# Side-chain changes in a nanobody against a peptidylprolyl isomerase

The target is a eukaryotic peptidylprolyl isomerase.

Target sequence: MGVTVQQITPGNGQTYPKKGQVVVVHYTGTLENGQKFDSSRDRGQPFKFRIGHQEVIKGWDEGVAKMSIGERAILTCSPDYGYGAIGYPGVIPPNAKLIFDVELIKLE

Starting nanobody, numbered sequentially along its chain: QLQLVESGGGLVQAGGSLRLSCTASGSIPLMGWFRQGPGKEREFVAYIIWSNGNTYYADSVKGRFTISRDNAKNTLYLQMNSLKSEDTAVYYCAAKKGITLTSRVWGKGTRVTVSS

Co-folded model of the target and the binder:
């Protein structure tokens, strides 16, 4: 299934990330059972990455590219768009669907 | 920009102990230690998960090394006991700023030499 993007708050509808841009987000990641595994909001500092360069999981490279500045959305990533059959020991179980509440703050 | 500063390396006799420190410039979800011995590839030593404190160790160091952290100081420690000559390596602090990242931020390393 890949990644689905379910909008919570609309963005500006005009400014979308392009490959190679630095994207600034806040996010909270949870497993299907609701267990939080990571959150930039808990750290009090926005998270930055260069989109389209495989610096993050595939679900983020594709999903965040569909958001405009100011948008808040739920990204639901199938396991193959996350950490697949291997997962990440102690954090992400094998074959886990990942759910992210993402806010696209700005591009840099 | 995340920066990692290691300290505590040095020369130690076999059977001795050292404690390595790594200070980060910000809070970090996953931190750990890797090492690279002479003529070898960089290998995993230990990591600790910020959210729950869980630790994971390479088999070669389990029972002898202890990873820990002080979240208030953003500092990671590696207590190394019962040191052996095969523990001789450059030890690197590593951090993953978000679980979704595919790569780690690396420190410059601190050298540990275990003499017989």
């Amino acid at each position: 299934m890949g990644v689905t993007v379910q909008q919570i708050t609309p963005g500006n509808g005009q400014t979308y990330p392009k490959k190679g841009q630095v994207v600034v987000v806040h996010y909270t990641g949870t497993l299907e059972n609701g267990q939080k595994f990571d959150s930039s909001r808990d750290r009090g500092q926005p998270f930055k990455f260069r989109i389209g360069h495989q610096e993050v999981i595939k679900g983020w490279d594709e999903g965040v590219a569909k958001m405009s500045i100011g948008e808040r959305a739920i990204l639901t990533c199938s396991p193959d768009y996350g950490y697949g059959a291997i997962g990440y020991p102690g954090v992400i179980p094998p074959n886990a669907k990942l759910i992210f509440d993402v806010e696209l703050i700005k591009l840099e | 920009q995340l920066q990692l500063v290691e300290s505590g390396g040095g020369l130690v006799q076999a059977g001795g102990s050292l404690r390595l420190s790594c200070t980060a410039s910000g809070s970090i979800p996953l931190m750990g230690w890797f090492r690279q011995g002479p003529g070898k590839e960089r290998e995993f030593v230990a990591y600790i998960i910020w959210s729950n404190g869980n630790t994971y160790y390479a088999d070669s160091v389990k029972g002898r090394f202890t990873i820990s952290r002080d979240n208030a100081k953003n500092t990671l420690y590696l207590q190394m006991n019962s040191l052996k000559s095969e523990d001789t390596a450059v030890y690197y602090c590593a951090a993953k700023k978000g679980i979704t990242l595919t790569s780690r931020v690396w420190g410059k390393g601190t050298r540990v030499t275990v003499s017989s």

All structures and effects on binding are computed, and none has been measured.

## Ile49→Leu

Changing the binder's Ile49 to leucine leaves predicted binding about the same. Isoleucine, in CDR2, rests against target Val91, while its isomer only grazes Val91 and Phe37. Binder Ile99 also trades contact with target Tyr88 for Tyr83. The starting design remains the running best.

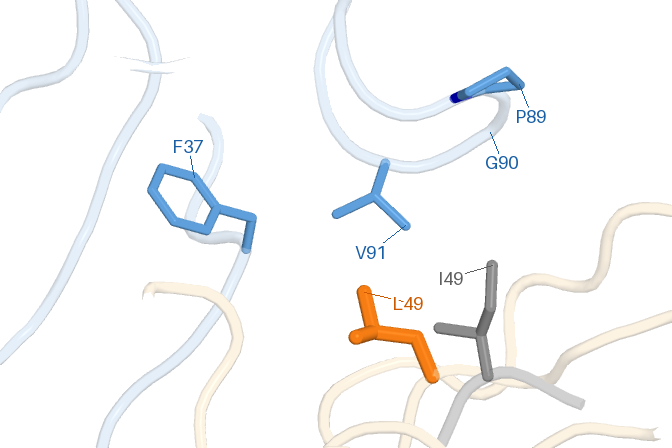
Ile49→Leu, with the old side chain in gray, the new in orange, and target Phe37, Pro89, Gly90 and Val91 in blue. Throughout, dashed lines are the polar contacts of just the one model drawn; a bond that most other predictions lack is treated as absent in the text.

## Tyr47→Gly

With Tyr47→Gly, predicted binding is weaker. This tyrosine, at the base of CDR2, lies against target Tyr88 and hydrogen-bonds to the backbone of Pro89. Glycine has no side chain to do either job, which may be why the variant cannot be placed reliably on the target.

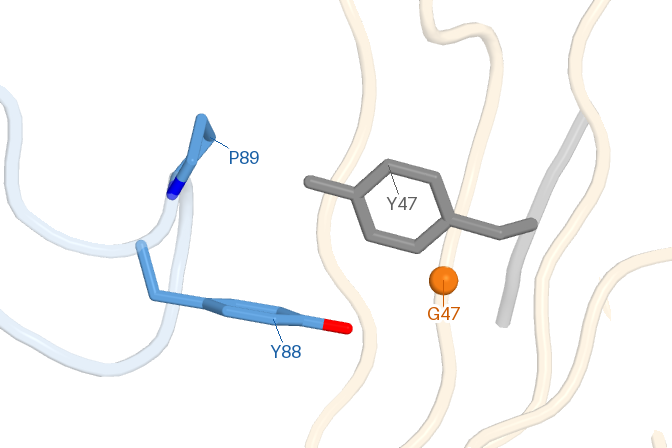
Tyr47→Gly beside target Tyr88 and Pro89.

## Gly98→Arg

The Gly98→Arg variant scores below the running best. Gly98, in CDR3, lightly brushes target Tyr27, Asp38, Arg43 and Phe47. With arginine, no dependable binding mode emerges. A long, positive side chain probably lacks room here and may be repelled by Arg43.

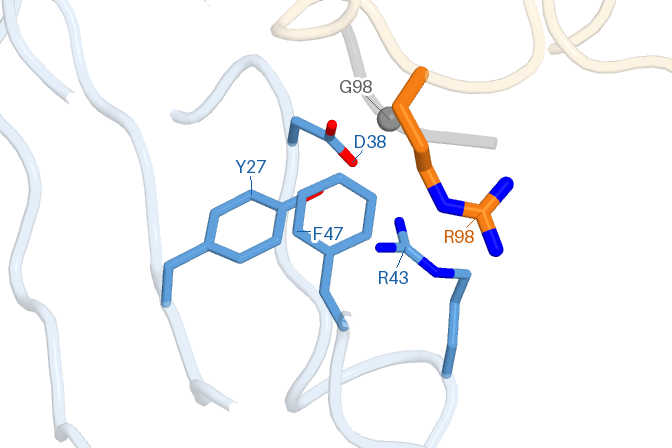
Gly98→Arg among target Tyr27, Asp38, Arg43 and Phe47.

## Thr100→Phe

Predicted affinity decreases with Thr100→Phe. The CDR3 threonine occupies a hydrophobic pocket formed by the target's Ile57, Trp60 and Phe100, and its backbone hydrogen-bonds to that of Ile57. The variant's placement is uncertain, but an aromatic ring is plausibly too large for this pocket.

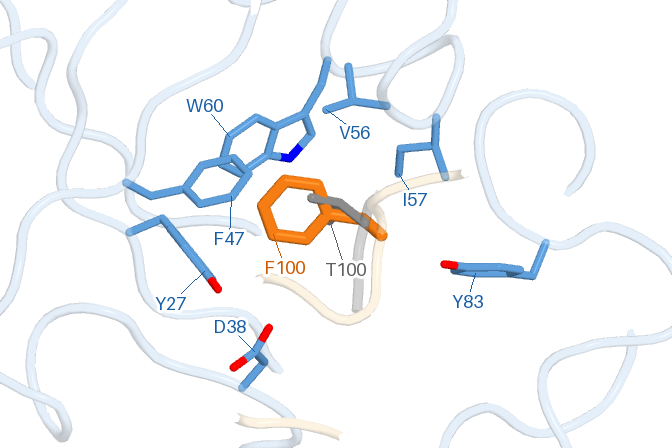
Thr100→Phe with target residues including Tyr27, Phe47, Ile57 and Trp60.

## Thr100→Leu

The predicted effect of Thr100→Leu is negative. Threonine has a defined seat against target Ile57, Trp60 and Phe100, whereas leucine yields no trustworthy complex. Leucine is smaller than phenylalanine but still reaches farther than threonine, so nonpolar character may not make up for the difference in shape.

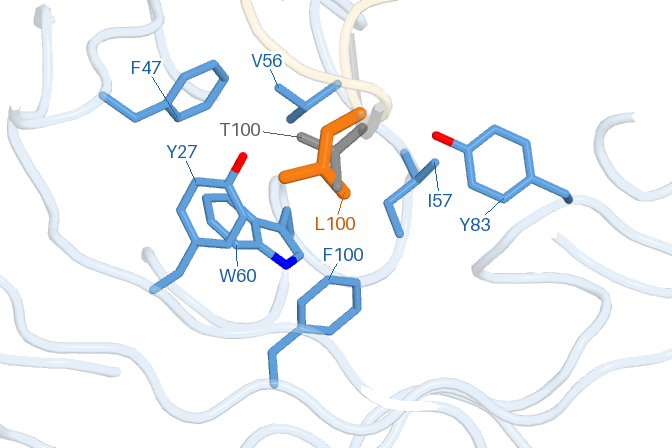
Thr100→Leu with target residues including Val56, Ile57, Trp60 and Phe100.

## Ile49→Glu

A nanobody carrying Ile49→Glu is predicted to bind more weakly. Isoleucine offers target Val91 a nonpolar surface, and the glutamate variant has no well-defined position on the target. Since leucine is tolerated, a likely cause is the cost of holding a charge against a hydrophobic patch.

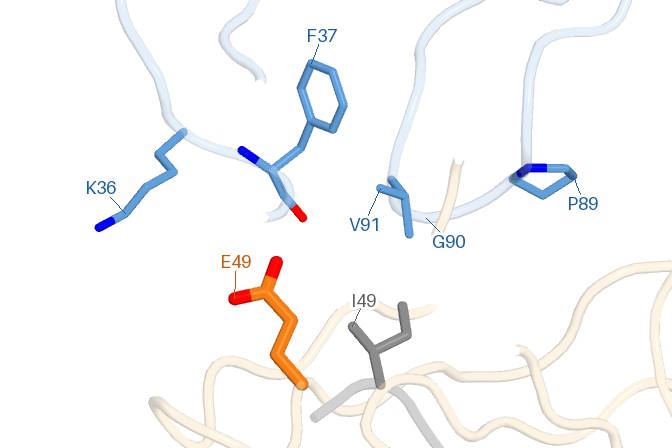
Ile49→Glu near target Lys36, Phe37, Pro89, Gly90 and Val91.

## Pro29→Phe

Predicted affinity increases with Pro29→Phe. Proline, in CDR1, touches target Arg43, while phenylalanine lies against Asp38 and Val91 instead. Binder Ile99 also gains packing with target Tyr83. The larger ring probably extends the nonpolar cover over Val91. This variant becomes the running best.

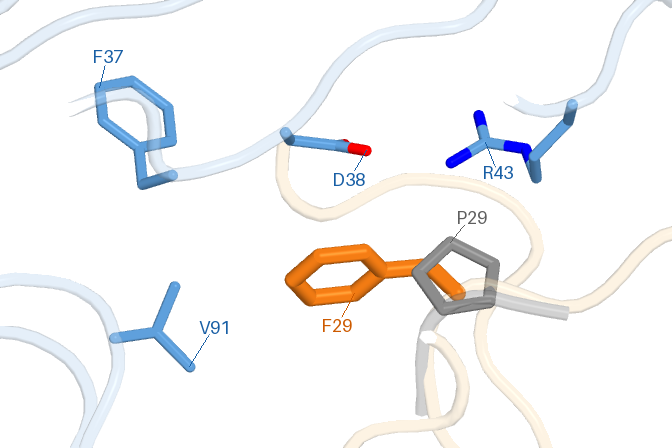
Pro29→Phe with target Phe37, Asp38, Arg43 and Val91.

## Leu30→Tyr

Made alongside Phe29, Leu30→Tyr scores below the running best. Both side chains meet target Tyr88, but binder Lys96 loses its contact with that ring. Elsewhere, binder Ile99 reaches target Ile92, and binder Thr100 adds packing with target Val56 and a backbone hydrogen bond to Tyr83. Crowding around Tyr88 may outweigh these additions.

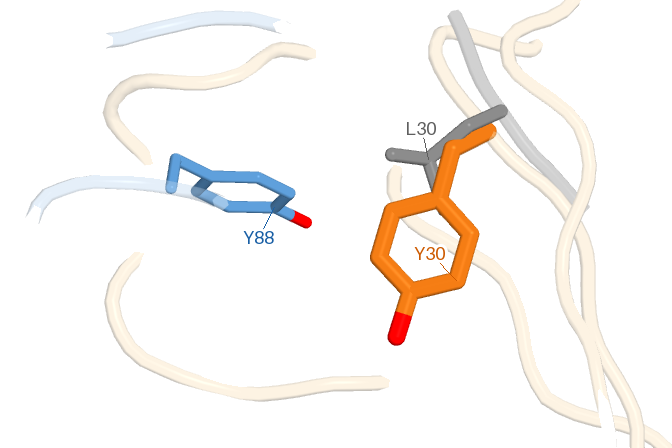
Leu30→Tyr beside target Tyr88.

## Ile99→Pro

Ile99→Pro makes predicted binding far weaker. This CDR3 isoleucine nestles among target Phe37, Asp38, Tyr83, Tyr88 and Val91, and its backbone hydrogen-bonds to Asp38 and Tyr83. The variant gives no reliable complex. Proline lacks an amide hydrogen and constrains the chain, so it probably disrupts both bonding and packing.

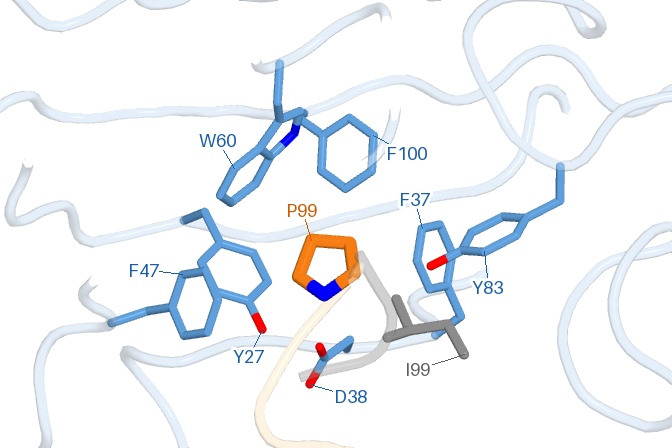
Ile99→Pro with target residues including Phe37, Asp38 and Tyr83.

## Leu30→His

Leu30→His has a negative predicted effect. Histidine retains leucine's packing against target Tyr88 and adds a hydrogen bond to it, while binder Ile99 and Thr100 pick up target Ile92 and Val56, respectively. These contacts do not explain the decline. Together with the tyrosine result, it suggests that an aliphatic side chain suits this site better than a polar ring.

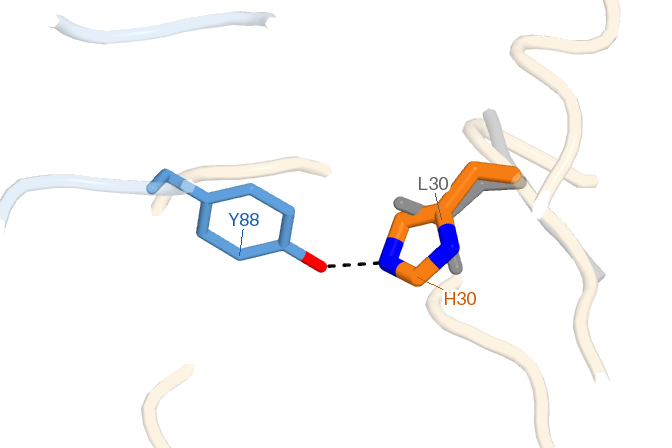
Leu30→His beside target Tyr88.

## Arg104→Tyr

With Arg104→Tyr, the nanobody is predicted to bind more tightly. Arg104, near the end of CDR3, hydrogen-bonds to target Tyr88 in the starting design but only skims it in the running best. Tyrosine makes a hydrogen bond there again, perhaps more readily because it is less flexible. The change is carried forward with Phe29.

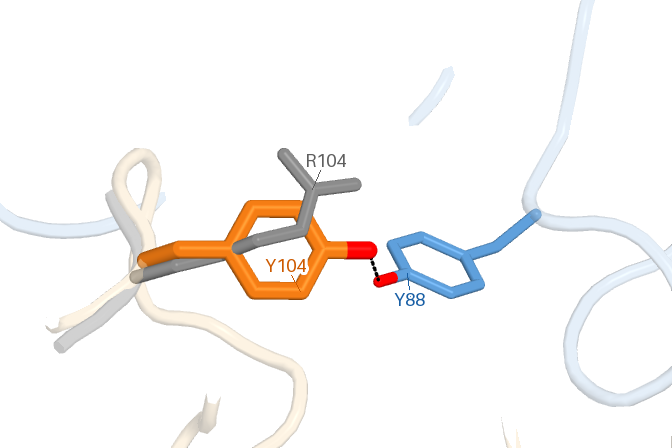
Arg104→Tyr next to target Tyr88.

## Tyr47→Asn

The Tyr47→Asn variant scores far below the running best. Tyrosine's packing with target Tyr88 and hydrogen bond to the Pro89 backbone give way to glancing contact with both residues. Asparagine can form hydrogen bonds, but it appears too short to span this gap.

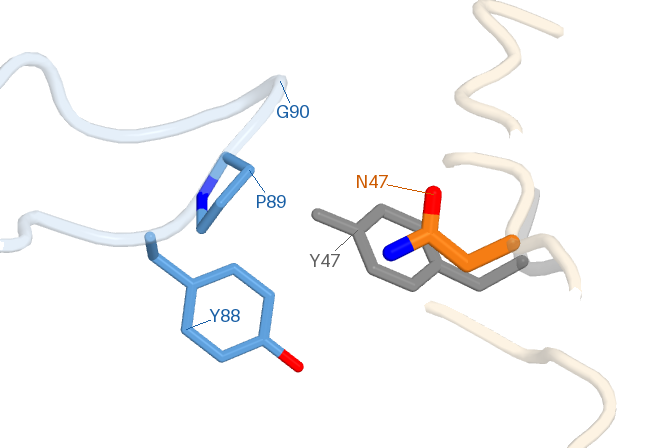
Tyr47→Asn with target Tyr88, Pro89 and Gly90.

## Thr100→Val

Predicted binding is stronger with Thr100→Val. Valine preserves the backbone hydrogen bond with target Ile57 and the packing against the target's Ile57, Trp60 and Phe100, and it adds Phe47 and Val56. Binder Ser27 also gains a hydrogen bond to target Gln45.

Valine has nearly the same β-branched shape as threonine, with a methyl in place of the hydroxyl. It probably matches the nonpolar pocket without demanding much more room. Val100 joins Phe29 and Tyr104 in the running best.

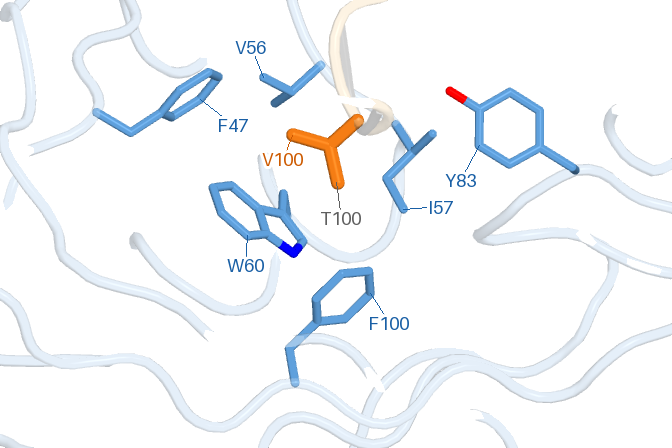
Thr100→Val among target Phe47, Val56, Ile57, Trp60, Tyr83 and Phe100.

## Ile99→Asn

Predicted affinity decreases sharply with Ile99→Asn. Isoleucine's neighbors include target Phe37, Tyr83, Tyr88 and Val91, while the variant's contacts cannot be assigned with confidence. Unlike proline, asparagine retains the backbone amide hydrogen, which suggests that the hydrophobic side chain matters in itself.

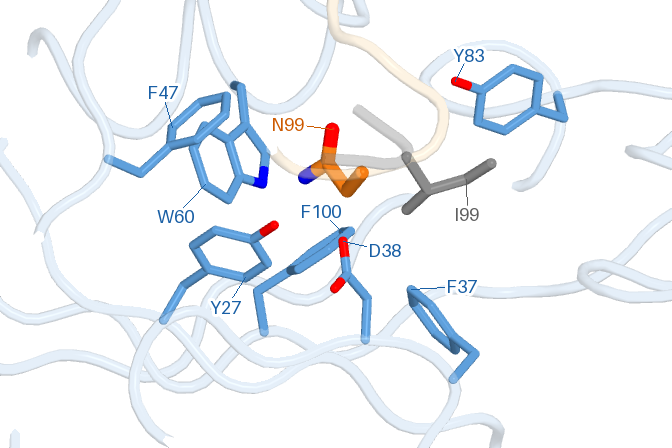
Ile99→Asn, laid onto the earlier design's pose, with target residues including Phe37, Asp38 and Tyr83.

## Tyr104→Ile

The predicted effect of Tyr104→Ile is strongly negative. The hydrogen bond to target Tyr88 disappears, and isoleucine makes no lasting contact with the target. Binder Ser27 also switches its hydrogen bond from target Gln45 to Arg43. Isoleucine seems to lack both the reach and the polar tip useful at position 104.

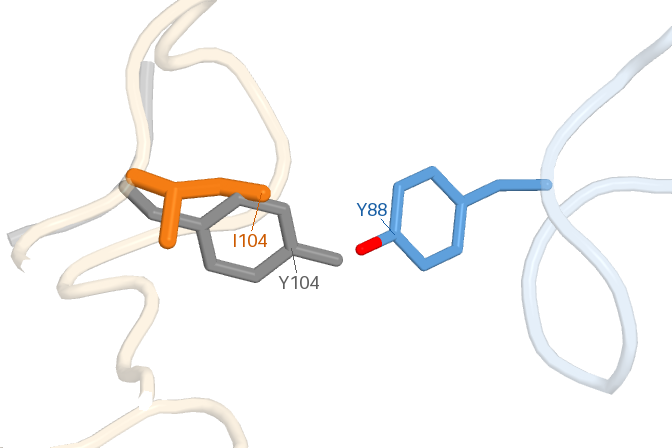
Tyr104→Ile with target Tyr88.

## Val100→Leu

The Val100→Leu variant is predicted to bind far more weakly. Leucine retains most of valine's pocket contacts and the backbone bond with target Ile57, exchanges Val56 for Tyr27, and adds a backbone hydrogen bond to Tyr83. Binder Ile99, however, loses its packing against target Tyr83. These shifts hardly account for so large a drop, though the longer side chain may strain the loop's fit, consistent with Thr100→Leu. Valine stays.

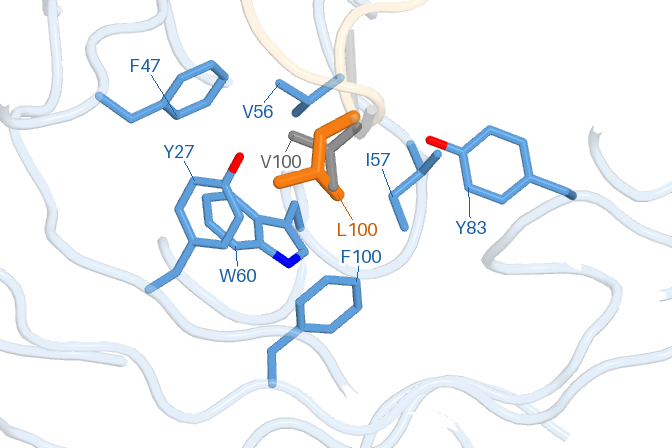
Val100→Leu with target residues including Tyr27, Val56, Ile57 and Tyr83.

## Pro29→Phe + Thr100→Val + Arg104→Tyr

The best design overall combines Pro29→Phe + Thr100→Val + Arg104→Tyr. It scores far above the starting nanobody, and its interface is predicted with confidence.

Final sequence: QLQLVESGGGLVQAGGSLRLSCTASGSIFLMGWFRQGPGKEREFVAYIIWSNGNTYYADSVKGRFTISRDNAKNTLYLQMNSLKSEDTAVYYCAAKKGIVLTSYVWGKGTRVTVSS

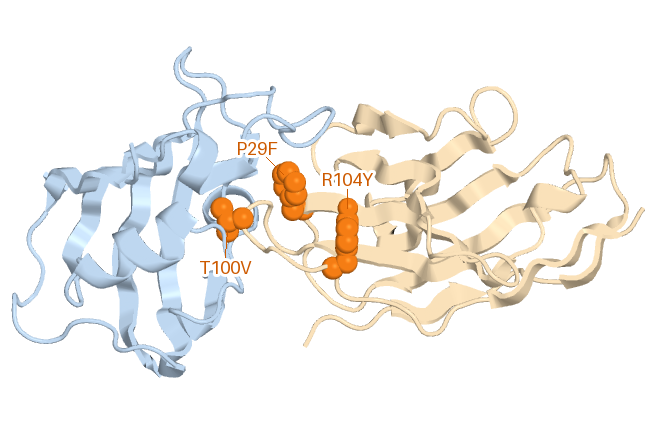
The whole final complex, with the target in pale blue, the binder in pale orange, and the side chains changed from the start as orange spheres.

## What the predictions favor

CDR3 carries the core of the modelled interface. The predictions favor branched, nonpolar side chains there: Ile99 against target Phe37, Tyr83, Tyr88 and Val91, and a compact Val100 in the pocket around target Ile57 and Trp60. Both also hydrogen-bond through their backbones. Binder Lys97, Leu101 and Thr102 add flanking contacts, although no variant tests them.

The target loop from Tyr88 to Val91 offers a second surface. Here the favored binder residues are tyrosines at 47 and 104, long enough to make hydrogen bonds, together with phenylalanine at 29, leucine at 30, and isoleucine or leucine at 49.

In the binder, the predictions argue against leucine or phenylalanine at 100, proline or asparagine at 99, arginine in place of Gly98, glutamate at 49, polar rings at 30, and shorter side chains at 47 or 104. Matching the size and polarity of each site appears to matter more than simply adding contacts.